Designing a nanobody against elongation factor 1-beta

A phenylalanine on a loop is the landmark of this site on elongation factor 1-beta from the TACK group of archaea. Nearby lie hydrophobic strand residues and a loop rich in aspartate. All structures here are computed, and the effect of each replacement is inferred from the predicted interface rather than measured.

Target sequence: MAENALLIEIIPDDPDVNLDEILKKIQDTLPADVTLKDYKVEPFVFGLNKLKIMLIIPEKEGLTTEIEETINSIPGISAEILSITRL

Starting nanobody: QVQLVEYGGGSVQAGGYLRLSCVASGSVSSINIEGWYRQAPGKERELVASITKDGKIKYADSVKGRFTISRDNAKNTVYLQMNSLKPEDTAVYYCAALARGKRALDYWGQGTQVTVSS

Folding the sequences together gives this model.
Amino acid sequence: MAENALLIEIIPDDPDVNLDEILKKIQDTLPADVTLKDYKVEPFVFGLNKLKIMLIIPEKEGLTTEIEETINSIPGISAEILSITRL
Amino acid sequence: QVQLVEYGGGSVQAGGYLRLSCVASGSVSSINIEGWYRQAPGKERELVASITKDGKIKYADSVKGRFTISRDNAKNTVYLQMNSLKPEDTAVYYCAALARGKRALDYWGQGTQVTVSS
């Protein structure tokens, strides 16, 4: 079946937010048919780091919205889908 | 949308002091972190100091113990007190702000020159 690659950027509210813990929380809360393919921690501004993740997801109605809302419900961060690529 | 305006730049002898202020207007409630960058001629812009909405502060190693950042929420103003100034502190100082959820540092003041003579 068709799959999509989602590139998501996660920015912490302050430098005390532990991005390793955020990544683990994301993995624990995502649906079973969503695969974390890769991640990267990059410098950002004001001494923050940002977390980029790549998820492989099936084409399902509403799944992209569900994922974005689920990740954004995690305290201390904000997330934005940067791209969606059909595989 | 956020607008930032710097005040307080100028010329001073080494060992002196200056106080910069950055007045924010517009959608100021969206600001999550504010602070100061500086850029000396021929160098990249570098972080000097930052303060979060919750009051957490960070300084560049080169200014620790000499510079103090603070915020007056009633005036939407961030201050940078610069003591024990050195010629190496000579730069254009920029106020900057990051709104929650932004992927880039899009809000900058026009910059104010600080010149420290020996």

Numbering runs sequentially along each chain, without an antibody scheme. At the start, the nanobody's Ile33, Tyr37, Leu47, Ser50, Leu98 and Leu105 surround that phenylalanine, target Phe46. Its Lys56, Arg100 and Arg103 form salt bridges with acidic target residues. Each trial alters the nanobody and is compared with the reference, the best design so far.

Trial 1. Claim: Lys56His/Lys102Tyr/Leu105Arg and the reference are predicted to bind about equally. True or false? Result: True, and the starting design stays the reference. In CDR2, His56 gives up the salt bridges to target Asp14 and Asp16. In CDR3, Arg105 loses leucine's hold on target Val45 and Phe46, while Tyr102 only grazes the target. The pose shifts and binder Asp106 meets target Phe44 and Val45, which may offset the losses.

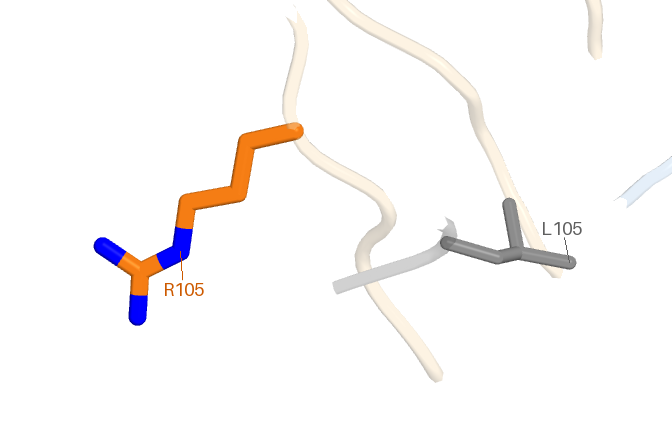
Leu105Arg, with the old binder overlaid on the new pose, old side chain gray and new orange; target residues, blue in the close-ups, are too distant to appear here. Throughout, dashed lines are the polar contacts of just the one model drawn; only those that persist from model to model count as bonds in the text.

Trial 2. Is predicted binding gained or reduced with Ile57Leu/Lys102Arg/Asp106Val? Result: Gained, and all three replacements enter the reference. Neither Leu57 nor Arg102 holds a steady contact. Val106 in CDR3 rests against target Phe44 and Val45, a greasy surface the aspartate did not engage. That is a plausible source of the gain, but it is not tested alone, and other contacts shift: binder Ala104 reaches target Ile11, while binder Asn32 loses its hydrogen bond to the target Asp13 backbone.

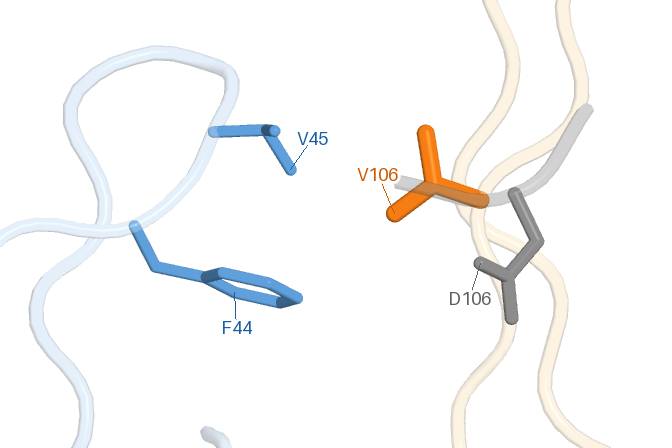
Asp106Val beside target Phe44 and Val45, with the old binder overlaid on the new pose.

Trial 3. Which direction does predicted binding move with Gly35His? Result: Sharply downward, so the reference stands. Gly35, at the end of CDR1, lies just within reach of target Phe46. With histidine, the complex cannot be placed reliably. A likely explanation is that glycine's lack of a side chain leaves room the phenylalanine needs.

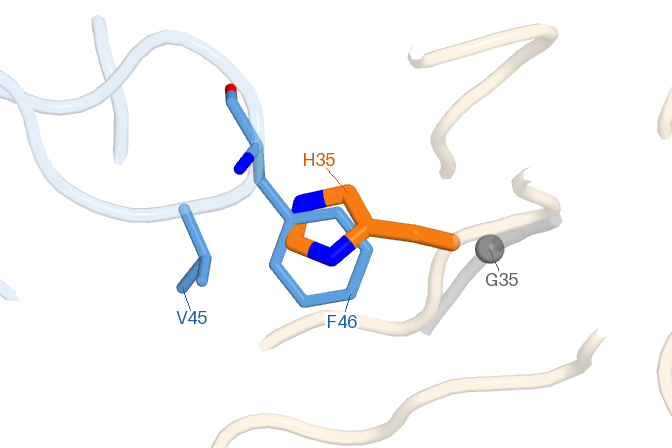
Gly35His near target Val45 and Phe46, with the variant overlaid on the reference pose.

Trial 4. Would Arg100Phe be considered an affinity-maturing change? Result: Yes, it matures predicted affinity and joins the reference. Arg100 in CDR3 makes a salt bridge with target Asp13 and a hydrogen bond to the Ile77 backbone. Phenylalanine gives up both but lies across target Ile11, Pro12, Asp13, Ile77 and Ser78. Covering this partly hydrophobic patch appears to be worth more than pairing with its charge.

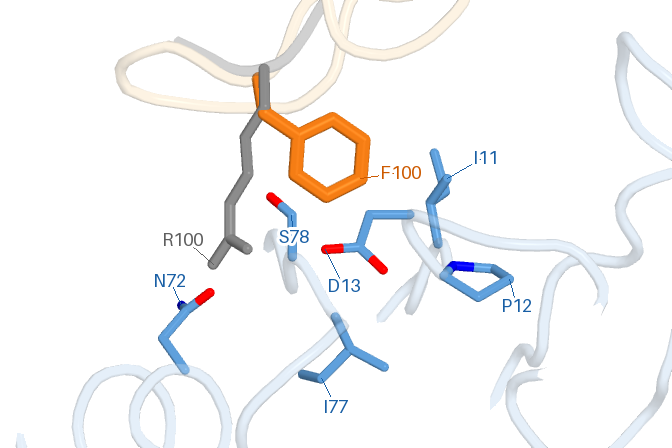
Arg100Phe among target Ile11, Pro12, Asp13, Ile77 and Ser78.

Trial 5. Suppose someone swaps in Lys58Ile/Phe100Gln/Ala104Val. Would that be an upgrade for predicted binding? Result: No, a downgrade, and none is kept. Gln100 trades the ring's broad coverage for a hydrogen bond to target Asp13. Val104 keeps target Ile11 and adds Phe44, while position 58 stays marginal. Losing the ring is a likely cause, although this trial cannot separate the replacements.

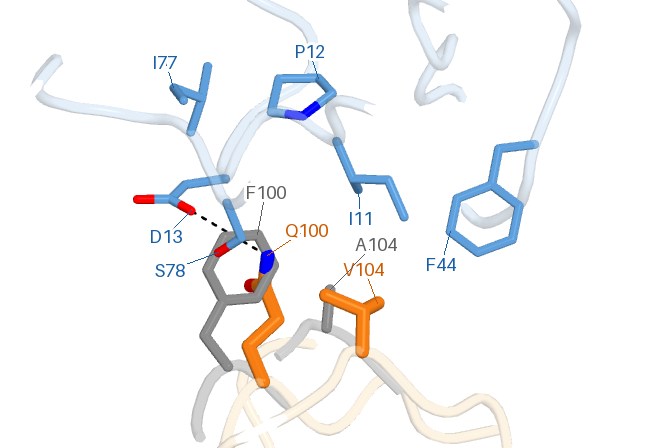
Phe100Gln/Ala104Val near target Ile11, Asp13, Phe44 and Ser78.

Trial 6. Claim: Phe100Trp and the reference are predicted to bind about equally. True or false? Result: False; the variant is predicted to bind worse, and Phe100 stays. Tryptophan touches the same target residues, while binder Lys56 loses some contact with target Asp14. The contacts explain little here; perhaps the larger ring fits less comfortably.

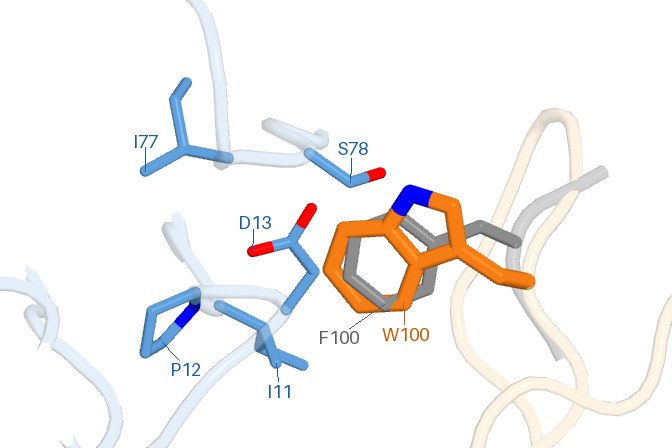
Phe100Trp against target Ile11, Pro12, Asp13, Ile77 and Ser78.

Trial 7. Is predicted binding gained or reduced with Ser50Ala/Asp54Lys/Ala96Phe? Result: Greatly reduced, and the set is dropped. In the reference, Ser50 and Ala96 both border target Phe46, and Asp54 sits near the like charge of target Asp14. Lysine could in principle relieve that repulsion, but the variant yields no dependable structure. Crowding of target Phe46 by the new ring at 96 is one possible cause.

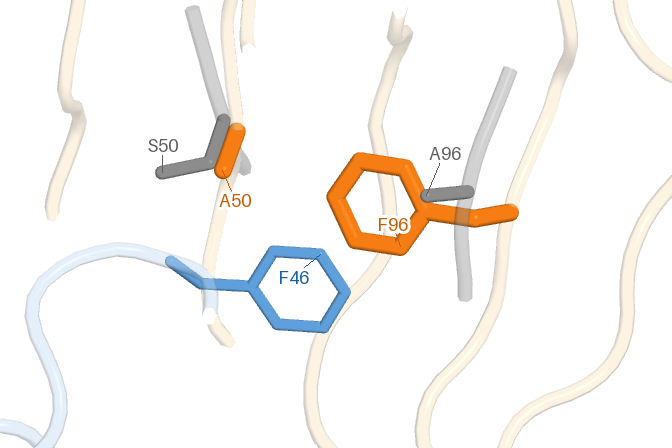
Ser50Ala/Ala96Phe around target Phe46.

Trial 8. Which direction does predicted binding move with Gly35Leu/Lys56Met/Ala104Ile? Result: Steeply downward, leaving the reference unchanged. The variant's position on the target is uncertain. Methionine cannot form Lys56's salt bridges, and isoleucine adds bulk where Ala104 meets target Ile11. Leucine also fills the space at 35, which trial 3 suggests could be enough by itself.

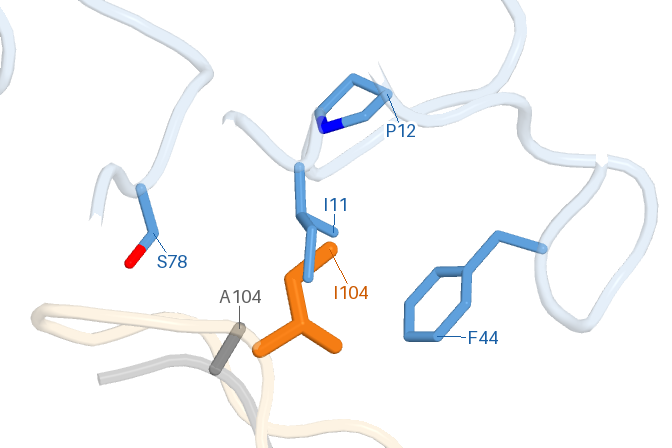
Ala104Ile near target Ile11, Pro12, Phe44 and Ser78, with the variant overlaid on the reference pose.

Trial 9. Would Gly35Tyr/Ala97Val/Ala104Tyr be considered an affinity-maturing change? Result: No, it severely erodes predicted affinity and is discarded. Again no reliable arrangement emerges. Gly35 and Ala97 skirt target Phe46, Ala104 touches target Ile11, and all three grow larger. The outcome fits a need for space at 35 without establishing what the other positions tolerate.

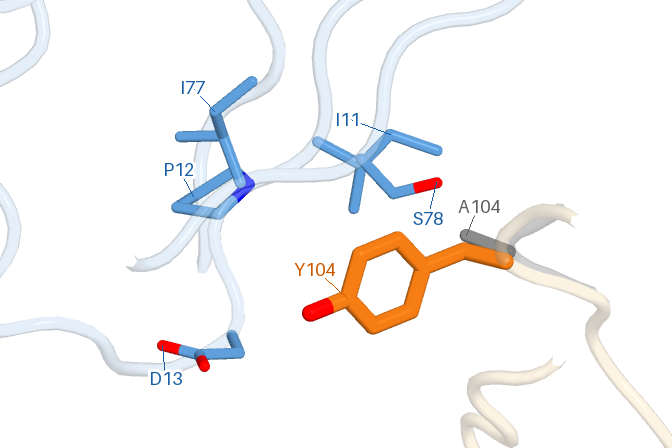
Ala104Tyr near target Ile11, Pro12, Asp13, Ile77 and Ser78, with the variant overlaid on the reference pose.

Trial 10. Suppose someone swaps in Lys58Tyr. Would that be an upgrade for predicted binding? Result: No, more of a wash, so Lys58 stays. This CDR2 lysine only brushes target Phe46 and Gly47, and tyrosine finds no lasting partner. The position seems too peripheral for a ring to matter.

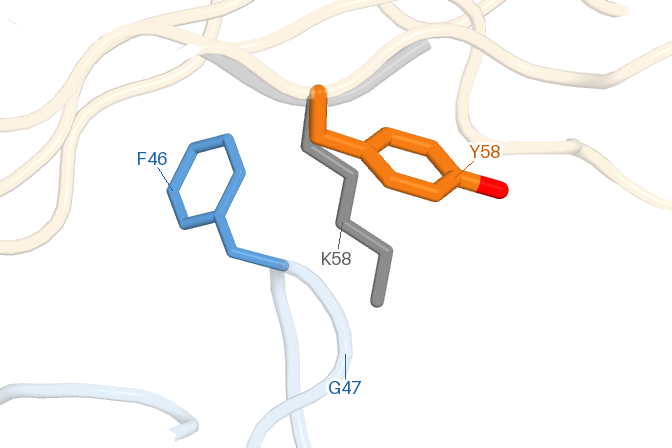
Lys58Tyr near target Phe46 and Gly47.

Trial 11. Claim: Asn32Val and the reference are predicted to bind about equally. True or false? Result: False; the variant is predicted to bind far better and becomes the reference. Asn32 in CDR1, without its original hydrogen bond, only skims target Asp13. Valine settles against that residue, as does neighboring binder Ile33, and the like-charge approach of binder Asp54 to target Asp14 disappears. The compact, branched side chain may seat the binder better against the acidic loop.

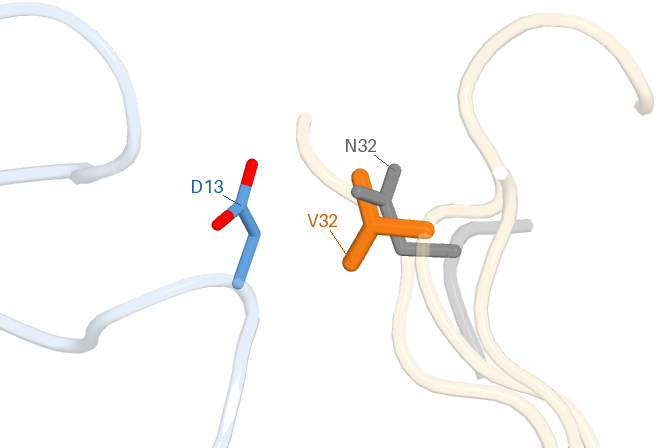
Asn32Val beside target Asp13.

Trial 12. Is predicted binding gained or reduced with Lys58Met/Phe100Tyr/Arg103Glu? Result: Heavily reduced, and none is carried forward. Glu103 in CDR3 turns a salt bridge with target Glu80 into a meeting of like charges. Tyr100 hydrogen-bonds to the backbone of target Ile11, Pro12 and Asp13 but loses nonpolar contact with the first two. Met58 scarcely reaches the target. The charge reversal is a natural suspect, though tyrosine may contribute.

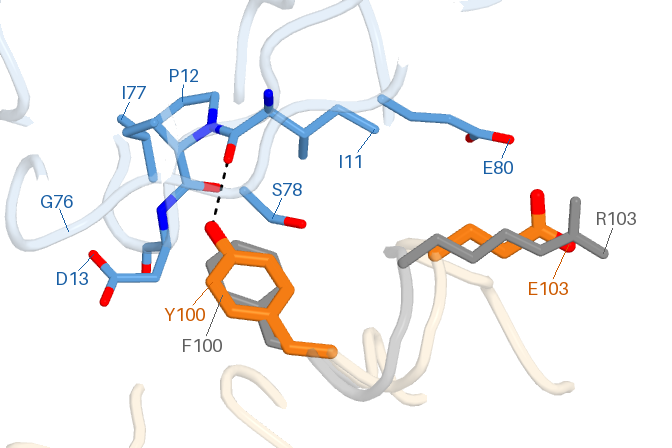
Phe100Tyr/Arg103Glu near target Ile11, Pro12, Asp13, Ser78 and Glu80.

Trial 13. Which direction does predicted binding move with Phe100Gln? Result: Far downward, so the reference holds. Glutamine, now tested alone, hydrogen-bonds to the target Ile11 backbone and touches Ser78, but leaves much of the patch uncovered. Binder Asp54 also returns toward target Asp14. A hydrogen bond seems poor compensation for the ring.

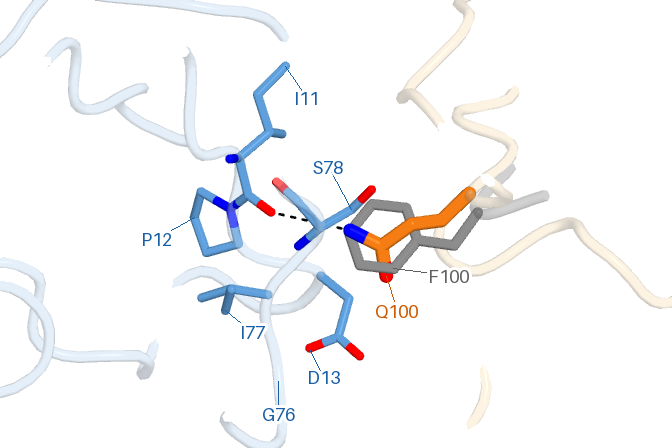
Phe100Gln among target Ile11, Pro12, Asp13, Ile77 and Ser78.

Trial 14. Would Phe100Leu be considered an affinity-maturing change? Result: No, it erodes predicted affinity and is not kept. Leucine retains target Ile11, Asp13 and Ser78 but misses Pro12 and Ile77, and the Asp54 repulsion reappears. Hydrophobic character alone appears insufficient without phenylalanine's flat shape and reach.

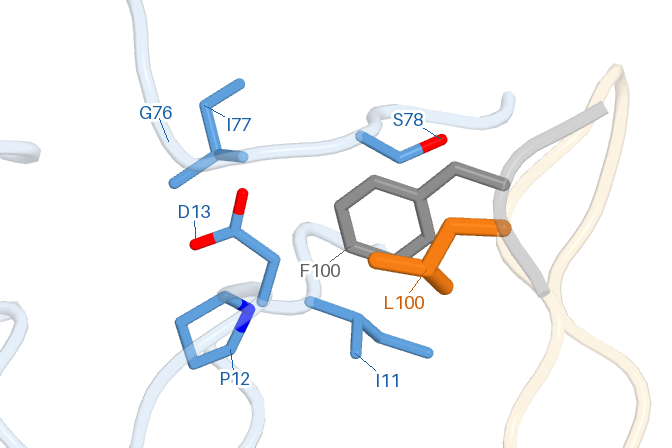
Phe100Leu among target Ile11, Pro12, Asp13, Ile77 and Ser78.

Trial 15. Suppose someone swaps in Phe100Thr. Would that be an upgrade for predicted binding? Result: No, a downgrade, and phenylalanine remains. Threonine makes only glancing contact with target Asp13 and Ser78, and binder Ile33 slips off target Asp13. It is probably too short for the patch, though the contacts do not explain why it costs less than glutamine.

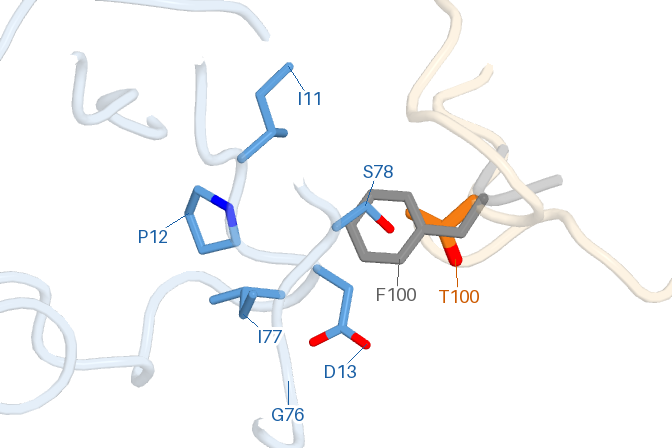
Phe100Thr near target Ile11, Pro12, Asp13, Ile77 and Ser78.

Trial 16. Claim: Ser50Met/Leu98Tyr/Phe100Leu and the reference are predicted to bind about equally. True or false? Result: False; the variant is predicted to bind far worse and is set aside. Met50 still meets target Phe46. Tyr98 in CDR3 extends from target Phe46 to Ile11, Phe44 and Leu48 and hydrogen-bonds to the Pro12 backbone. Yet Leu100 keeps only target Ser78, and binder Val32 and Ile33 lose target Asp13. The drop exceeds that of Phe100Leu alone, suggesting that bulk at 50 or 98 displaces useful contacts.

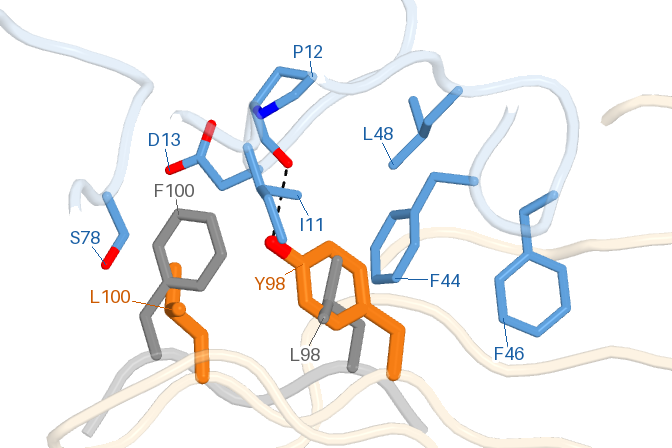
Leu98Tyr/Phe100Leu near target Ile11, Pro12, Phe44, Phe46, Leu48 and Ser78.

The best design is the reference from trial 11, carrying Asn32Val/Ile57Leu/Arg100Phe/Lys102Arg/Asp106Val. Its interface is modelled confidently, and it is predicted to bind far better than the start.

Final nanobody: QVQLVEYGGGSVQAGGYLRLSCVASGSVSSIVIEGWYRQAPGKERELVASITKDGKLKYADSVKGRFTISRDNAKNTVYLQMNSLKPEDTAVYYCAALAFGRRALVYWGQGTQVTVSS

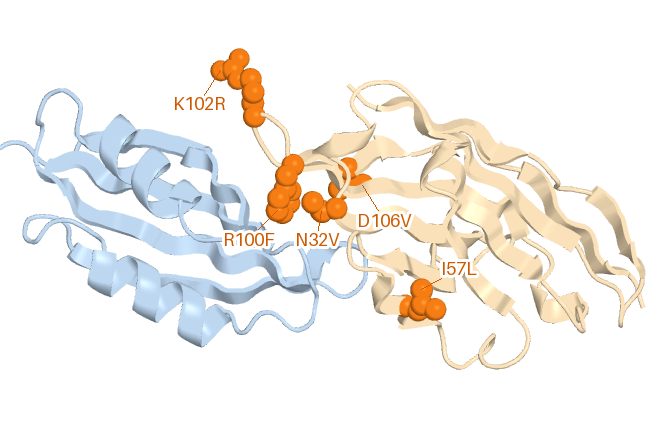
The final complex, with the target pale blue, the binder pale orange and the side chains that differ from the start as orange spheres.

The predictions favor a binder that surrounds target Phe46 with Ile33, Tyr37, Leu47, Ser50, Ala96 and Leu98, with Tyr37 hydrogen-bonding to its backbone and Gly35 leaving room. They favor phenylalanine at 100 over the target's Ile11 to Asp13 stretch, Ile77 and Ser78, and valine at 32 against target Asp13. Valine at 106 suits target Phe44 and Val45, though it arrives with other replacements. Positive side chains complete the interface: Lys56 faces target Asp14 and Asp16, and Arg103 faces target Glu80. The predictions argue against bulky residues at 35 and against smaller, larger or polar substitutes for Phe100. Less certainly, they discourage further bulk around target Phe46 and a negative charge opposite target Glu80.